# Substitutions in a nanobody designed against SinR

The target, the HTH-type transcriptional regulator SinR from Pseudomonadota: MPKNQSNYKQLFSHNLRRLRESKNISQENLANLAGLHRTYVSSVERGERNISIDSMEKLANALNVDIRELLDPKLLKE

The starting nanobody (VHH): QVKLEESGGGLVQAGGSLRLSCAASERSSSLLLAAWFRQAPGAEREFVAVINLKVGGTYYADSVKGRFTISRDNAKVTVYLQMNNLKREDTAVYFCAVAEDLEPFEIPENYKYWGQGTQVTVSS

Structure prediction before any mutation:
């Protein structure tokens, strides 16, 4: 079976989008409240960027969720 | 229970500045957002600015962008609104509000605690 080299990048991207959409906020509004640029957030949600741990923390804090929720594989099965 | 006390309102000439303060009666780690809203006579309450209390990120209504600055005092549970280059259209009662979760922050109904408001009047 081929390795999924982007599995965690895809997992984070999916969970970020789901959590943001569940709160009914735009990528731009999330980025502003997290202190990040909108294009950074959009590229992370598209799976096009390797996010730093510091940026993951900023996004988790802005969303008011535990950082582990952004890495939780159970959200993929919904 | 969080009580909010606004201060700093008053009468100011157009082009002038005011600094509003919003002090919380107690610390609460559950607070996520602090915002300012304003209401002119006969109008609906409108969003002015918001700050994320955990990260410090901010967002502004287009009508005040570049003139108003929301900030916080990390040593105290106080949120500020610095208002520069004030215009007659800025005349309103200004309210501070706080929320415990991230929801659409321009909607007043998403805020859990509210101050009683402070009047800002801009004269020509």
């Amino acid at each position: 079976m081929p390795k999924n080299q982007s599995n965690y990048k895809q997992l984070f991207s999916h969970n970020l989008r789901r959590l943001r959409e569940s709160k009914n906020i735009s990528q731009e509004n999330l980025a502003n409240l997290a202190g990040l640029h909108r294009t950074y957030v959009s590229s992370v949600e598209r799976g096009e960027r390797n996010i730093s741990i510091d940026s993951m923390e900023k996004l988790a804090n802005a969303l008011n969720v535990d950082i582990r929720e952004l890495l939780d594989p159970k959200l993929l099965k919904e | 229970q969080v009580k909010l006390e606004e201060s700093g309102g008053g009468l100011v000439q157009a082009g002038g500045s005011l600094r509003l303060s919003c002090a919380a009666s107690e610390r609460s780690s559950s607070l996520l957002l602090a915002a300012w809203f304003r209401q002119a006579p006969g109008a609906e309450r409108e969003f002015v600015a918001v700050i994320n209390l955990k990260v410090g990120g901010t967002y502004y209504a287009d009508s005040v962008k570049g003139r108003f600055t929301i900030s916080r005092d990390n040593a105290k549970v106080t949120v500020y609104l610095q208002m520069n280059n004030l215009k007659r259209e800025d005349t309103a009662v200004y309210f501070c509000a706080v929320a415990e979760d991230l929801e659409p922050f321009e909607i007043p109904e998403n805020y859990k605690y509210w101050g009683q408001g402070t009047q800002v009047t801009v004269s020509s």

Residues are numbered sequentially along each chain, without an antibody numbering scheme. All structures and binding effects here are model predictions, not experimental findings.

The site covers two mostly helical stretches of SinR, roughly Ser22 to Gly35 and Lys58 to Asn64. It combines hydrophobic Ile25, Leu33 and Leu63 with Lys23 and several asparagines. The binder's CDR3 lies against the Lys23 region and reaches Leu33, CDR2 runs from target Asn32 to Asn64, and CDR1 touches Asn64. Each step modifies the parent, meaning the best design so far.

## Step 1: P104N

Binder Pro104, in CDR3, packs against target Asn24. Predicted affinity following P104N turns out higher.

Asn104 keeps that packing and adds a backbone-to-backbone hydrogen bond with target Lys23, perhaps because removing proline frees the main chain. Elsewhere, binder Asn52 gains a hydrogen bond to the backbone of target Ala62, and binder Tyr59 and Glu103 pack on target Asn29 and Lys23 respectively. Binder Glu100 loses its backbone bond to target Asn64. P104N is carried forward.

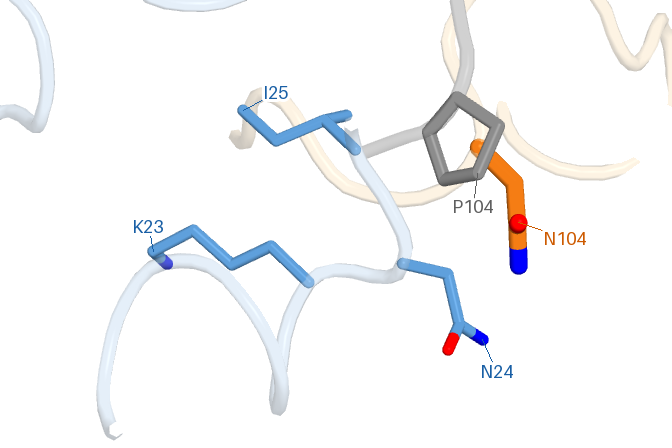
P104N beside target Lys23, Asn24 and Ile25, with the old side chain in gray, the new one in orange and target residues in blue. These views use one predicted model apiece and draw its polar contacts as dashes; some don't hold up in repeat predictions, and the text doesn't count them.

## Step 2: N104A

The binder's Asn104, backbone-bonded to target Lys23 and packed on Asn24, becomes alanine. The predicted outcome for binding is a decline.

Ala104 only grazes target Lys23, Asn24 and Ile25. The new Tyr59 and Glu103 packing disappears, as does a backbone bond between binder Thr58 and target Asn32. Asparagine's side chain apparently helps seat the loop.

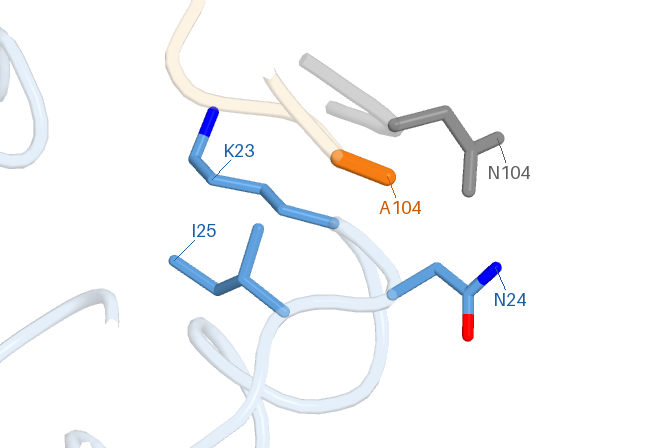
N104A with target Lys23, Asn24 and Ile25.

## Step 3: G57H/D101Y/L102K

Binder Gly57 in CDR2 brushes target Asn32, Leu33 and Gly35. In CDR3, Asp101 forms a salt bridge with target Lys23, and Leu102 packs on Ile25, Leu33 and Leu63. In the modelled complex, G57H/D101Y/L102K is strongly affinity-reducing.

No reliable binding pose emerges. Losing the salt bridge, putting a charge against hydrophobic residues and enlarging the glycine could each hurt, but this step cannot separate them.

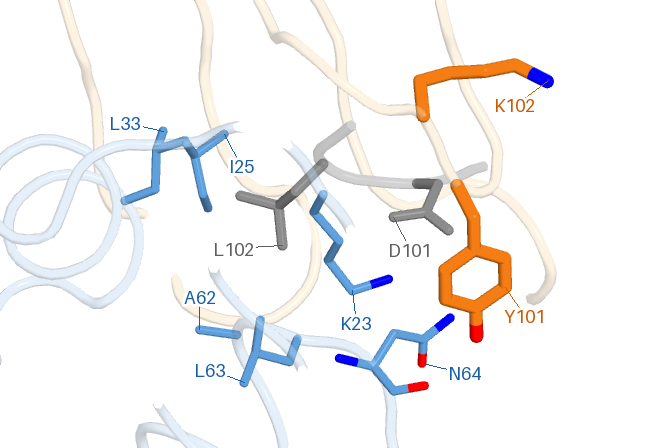
D101Y and L102K laid onto the parent's pose, near target Lys23, Ile25, Leu33 and Leu63.

## Step 4: G57S

Here only binder Gly57 changes, where it skims target Asn32, Leu33 and Gly35. Computed affinity with serine turns out far lower.

The model cannot place the binder confidently. Since serine is small, either there is almost no room or the loop needs a backbone conformation that favors glycine.

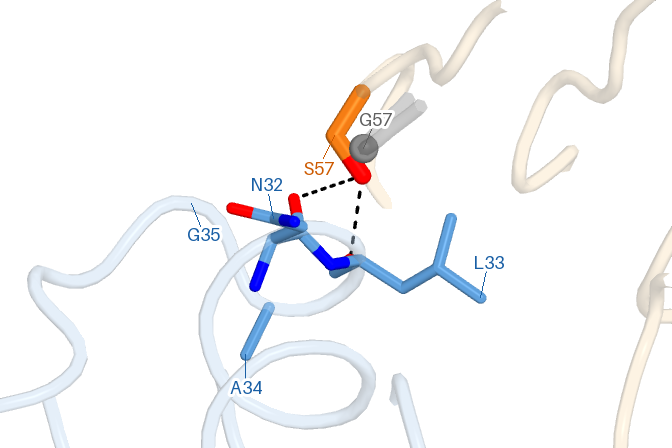
G57S with target Asn32, Leu33, Ala34 and Gly35.

## Step 5: N104Y

Tyrosine replaces binder Asn104, which contacts target Lys23 and Asn24. The expected result is a decline in binding.

Tyr104 packs on and hydrogen-bonds to Asn24 but lacks the backbone bond to Lys23. The bulky ring may hold the main chain out of position.

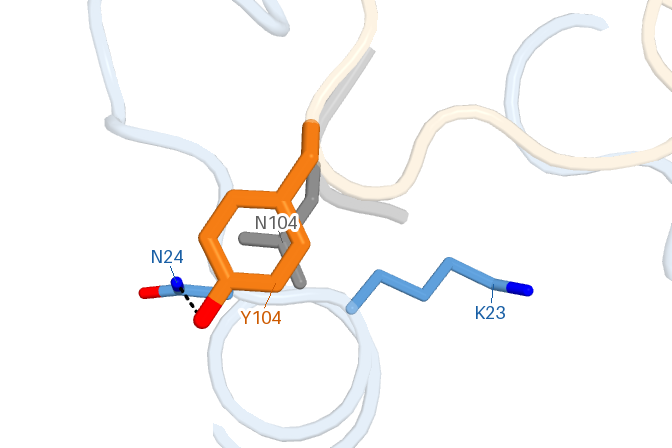
N104Y with target Lys23 and Asn24.

## Step 6: Y59E

Binder Tyr59, in CDR2, rests against target Asn29 and Asn32. Y59E is predicted to be an affinity-enhancing substitution.

Glu59 hydrogen-bonds to both asparagines while still packing on them, and also reaches target Leu33. A flexible carboxylate is a good acceptor for amide NH groups, which probably suits this polar patch better than a ring. This variant becomes the parent.

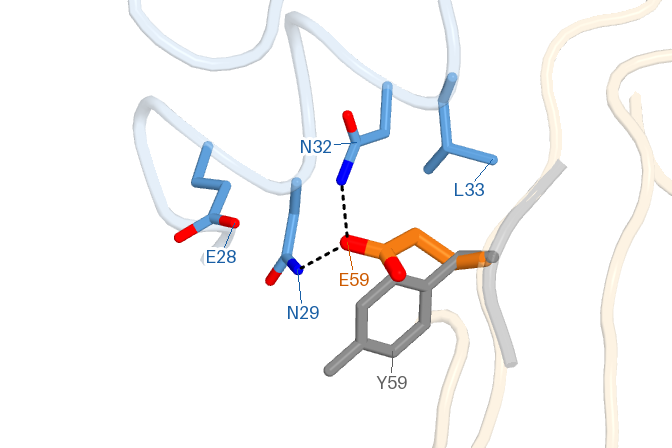
Y59E with target Glu28, Asn29, Asn32 and Leu33.

## Step 7: L32Y/E59R/E103W

Binder Leu32 in CDR1 packs on target Asn64, Glu59 bonds to target Asn29 and Asn32, and Glu103 in CDR3 lies against target Lys23. Modelled affinity following L32Y/E59R/E103W turns out much lower.

The complex has no dependable pose. Arginine cannot accept hydrogen bonds as glutamate does, and the aromatic rings may crowd the interface, but the blame cannot be assigned to one substitution.

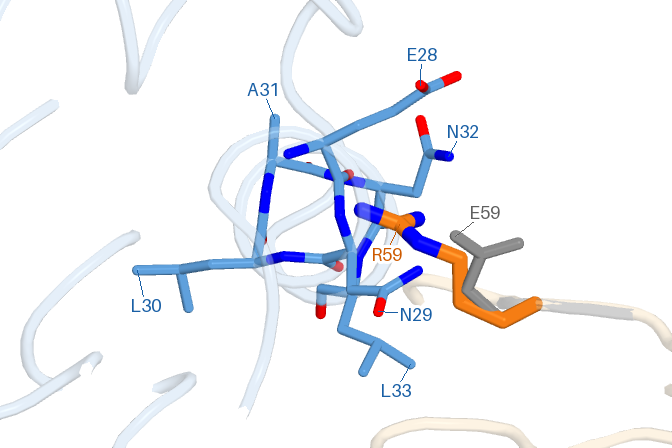
E59R laid onto the parent's pose, near target Asn29, Asn32 and Leu33.

## Step 8: L102A

Binder Leu102, packed on target Ile25 and Leu33, is trimmed to alanine. The computed outcome is a steep decline in binding.

No convincing pose remains. Leucine likely serves as a hydrophobic anchor, covering a surface that a methyl group cannot reach.

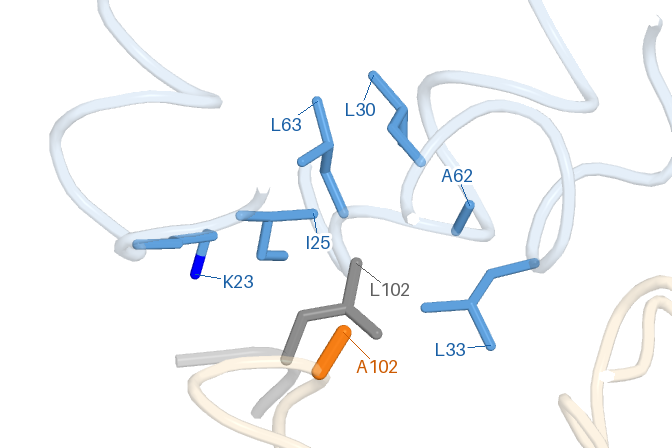
L102A with target residues including Ile25, Leu33 and Leu63.

## Step 9: G57Q

Glutamine replaces binder Gly57, in light contact with target Asn32, Leu33 and Gly35. The model finds G57Q strongly affinity-reducing.

As with serine, the pose is uncertain. A longer, flexible polar side chain seems no answer to the constraint on space or backbone shape.

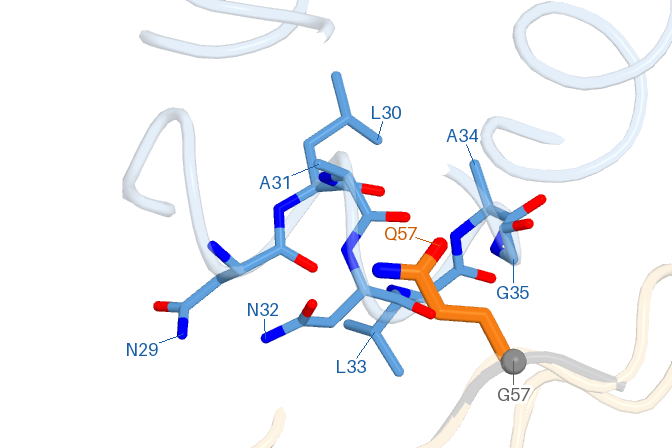
G57Q laid onto the parent's pose, near target Asn32, Leu33, Ala34 and Gly35.

## Step 10: N104L

In the current parent, binder Asn104 hydrogen-bonds to target Asn24 as well as packing on it and bonding to the Lys23 backbone. Predicted affinity after N104L turns out far lower.

Leu104 retains only the packing, and binder Glu59 also loses its hydrogen bond to target Asn29. Leucine is close to asparagine in size, so polarity appears to matter here.

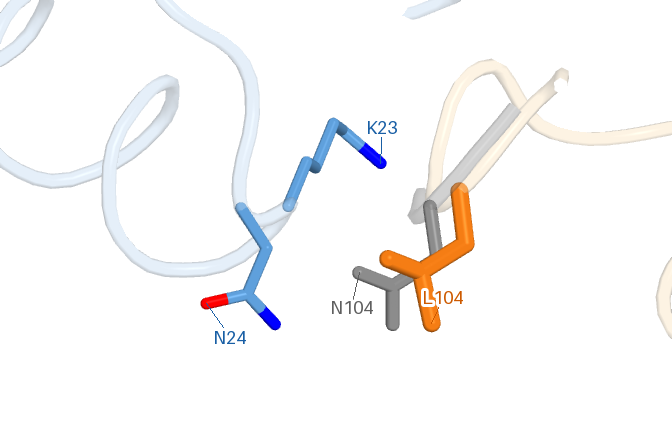
N104L with target Lys23 and Asn24.

## Step 11: N52L

Binder Asn52 in CDR2, hydrogen-bonded to the backbone of target Ala62, becomes leucine. The predicted effect on binding is a large decline.

The model no longer settles on a pose. Leucine's side chain cannot make that bond and might bury a polar backbone group without a partner.

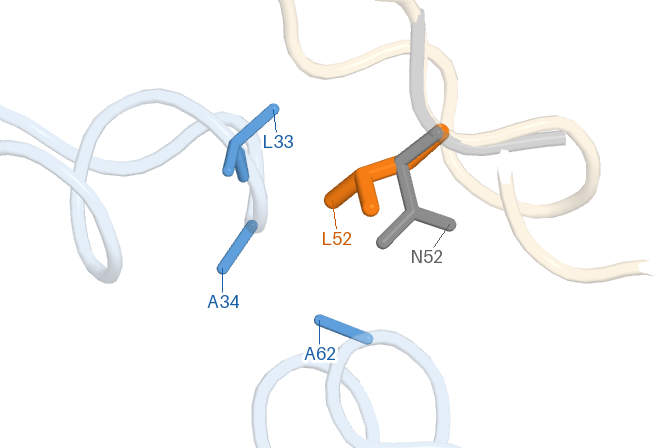
N52L laid onto the parent's pose, near target Leu33, Ala34 and Ala62.

## Step 12: S29D/E103Y/I107K

Binder Glu103 packs on target Lys23, while Ser29 in CDR1 and Ile107 in CDR3 have no consistent target contact. In the computed complex, S29D/E103Y/I107K is affinity-enhancing.

Tyr103 packs on both Lys23 and Asn24, and binder Asp101 adds packing to its salt bridge with Lys23. Asp29 and Lys107 still make no steady contact. The ring's broader surface is a plausible explanation, but indirect effects from the other two cannot be excluded. All three are carried forward.

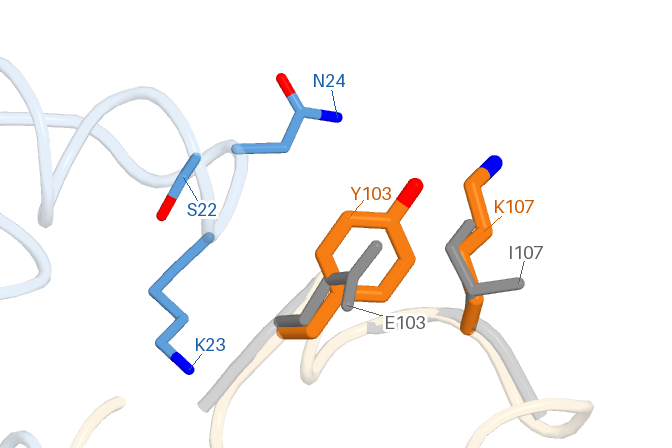
E103Y and I107K with target Ser22, Lys23 and Asn24.

## Step 13: G57V

Binder Gly57 still grazes target Asn32, Leu33 and Gly35. With valine there, expected affinity turns out much lower.

Again there is no trustworthy pose. Polar and hydrophobic replacements fare alike, suggesting that having a side chain at all is the problem.

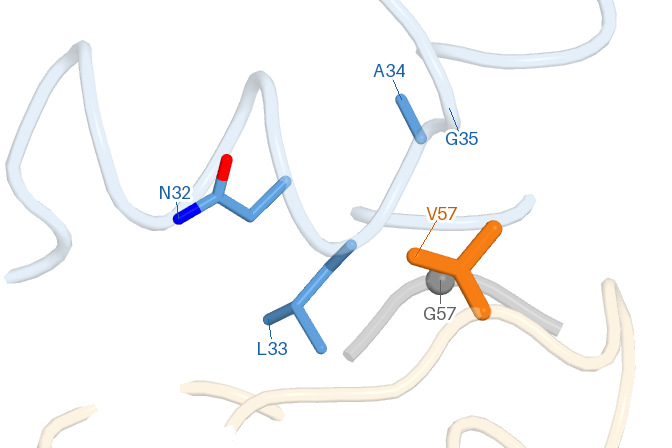
G57V with target Asn32, Leu33, Ala34 and Gly35.

## Step 14: V50I

Binder Val50 in CDR2, just within reach of target Leu33, is lengthened to isoleucine. The modelled outcome for binding is a decline.

Ile50 contacts Leu33 just as faintly, while binder Glu59 loses its packing on target Asn29. The extra bulk may nudge its neighbors without adding useful contact.

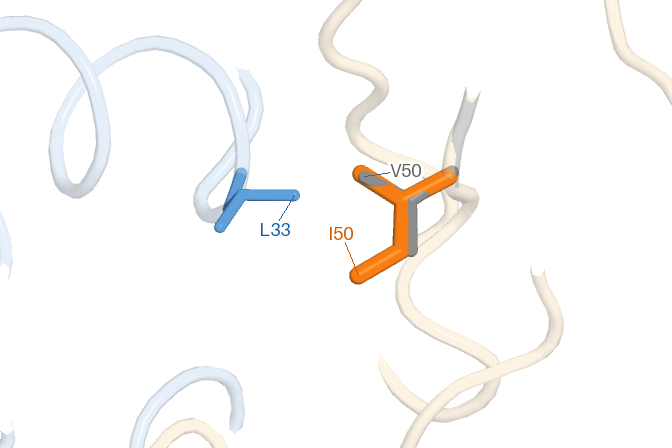
V50I with target Leu33.

## Step 15: E59Y

Binder Glu59, bonded to target Asn29 and Asn32 and packed on them and Leu33, reverts to tyrosine. E59Y is predicted to be affinity-reducing.

Tyr59 keeps the asparagine packing but loses the hydrogen bonds and the Leu33 contact. This mirrors step 6 in a different parent, supporting the preference for glutamate.

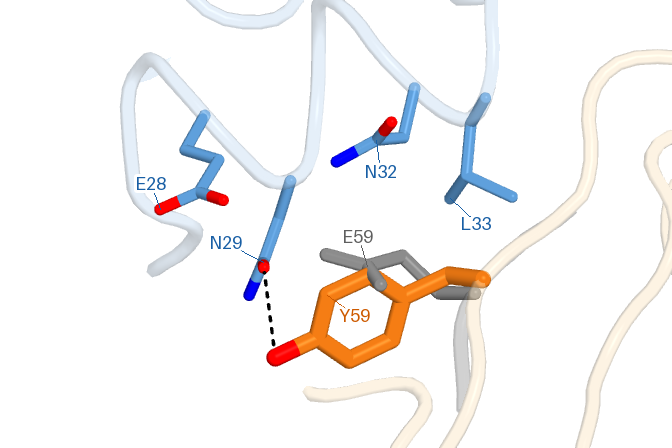
E59Y with target Glu28, Asn29, Asn32 and Leu33.

## Step 16: K54F

Binder Lys54, in CDR2, hydrogen-bonds to target Asn64. Computed affinity following K54F turns out far lower.

Phe54 packs on target Asn61 and Asn64 without the hydrogen bond. Binder Asn52 and Glu59 also lose packing on target Leu33 and Asn29 respectively. The ring seems a poor match for these amides and may shift CDR2 as a whole.

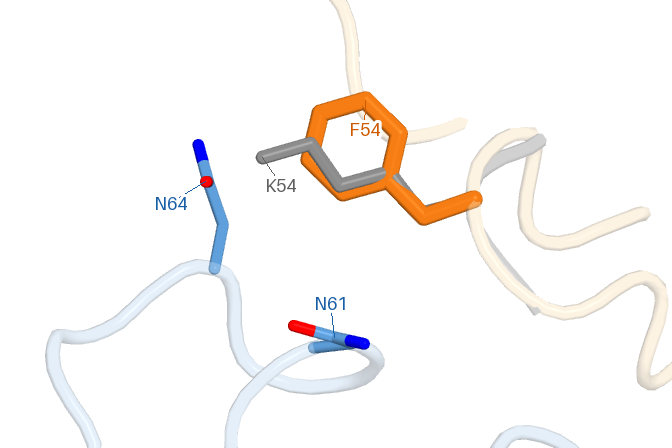
K54F with target Asn61 and Asn64.

## Step 17: N104D

Aspartate replaces binder Asn104, which bonds to the target's Lys23 backbone and to Asn24. The predicted result is a decline in binding.

Asp104 preserves the same hydrogen bonds and packing, so the contacts do not explain the difference. A charged group may cost more to strip of water than a neutral amide.

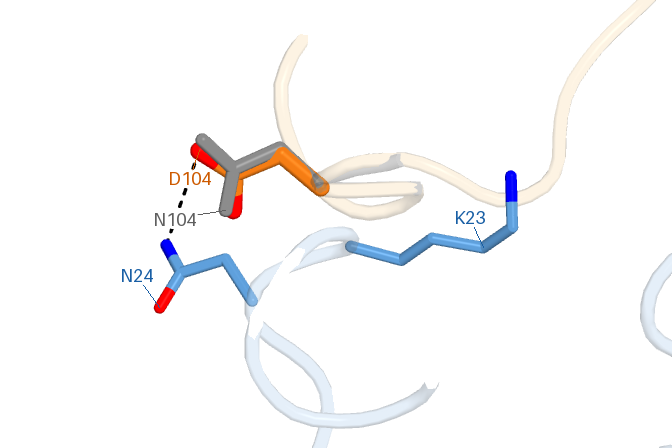
N104D with target Lys23 and Asn24.

## What SinR wants from a binder

The best design comes from step 12 and carries S29D/Y59E/E103Y/P104N/I107K. It has a confidently modelled interface and is predicted to bind far better than the starting nanobody.

Its sequence: QVKLEESGGGLVQAGGSLRLSCAASERSDSLLLAAWFRQAPGAEREFVAVINLKVGGTEYADSVKGRFTISRDNAKVTVYLQMNNLKREDTAVYFCAVAEDLYNFEKPENYKYWGQGTQVTVSS

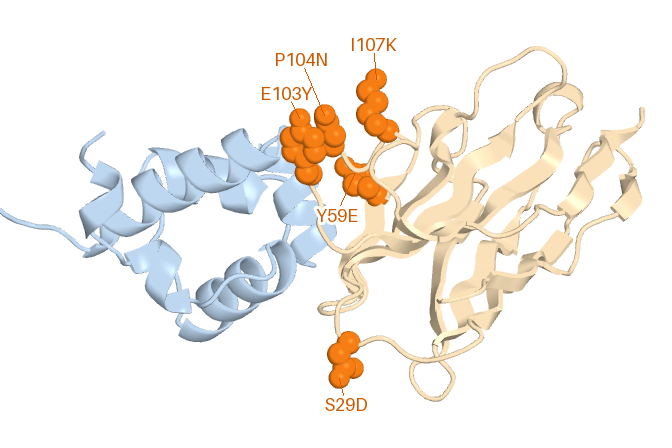
The final complex, with SinR in pale blue, the binder in pale orange and side chains that differ from the start as orange spheres.

The predictions favor a hydrophobic anchor surrounded by well-matched polar contacts. In the binder's CDR3, Leu102 and Phe105 together cover target Ile25, Leu33 and Leu63, while Asp101 and Tyr103 engage target Lys23. Of these, only Leu102 is tested alone, and it appears to need its bulk. At binder position 104, asparagine is preferred over proline, alanine, tyrosine, leucine and aspartate for contact with target Lys23 and Asn24.

In CDR2, the model favors hydrogen-bonding side chains: Glu59 for target Asn29 and Asn32, Asn52 for the Ala62 backbone, and Lys54 for Asn64. Binder Thr58 adds a backbone bond, and Val55 and CDR1's Leu32 add packing, though none of them is varied alone.

The predictions argue against replacing binder Gly57, shrinking Leu102, enlarging Val50, or trading the hydrogen bonds at positions 52, 54, 59 and 104 for hydrophobic bulk.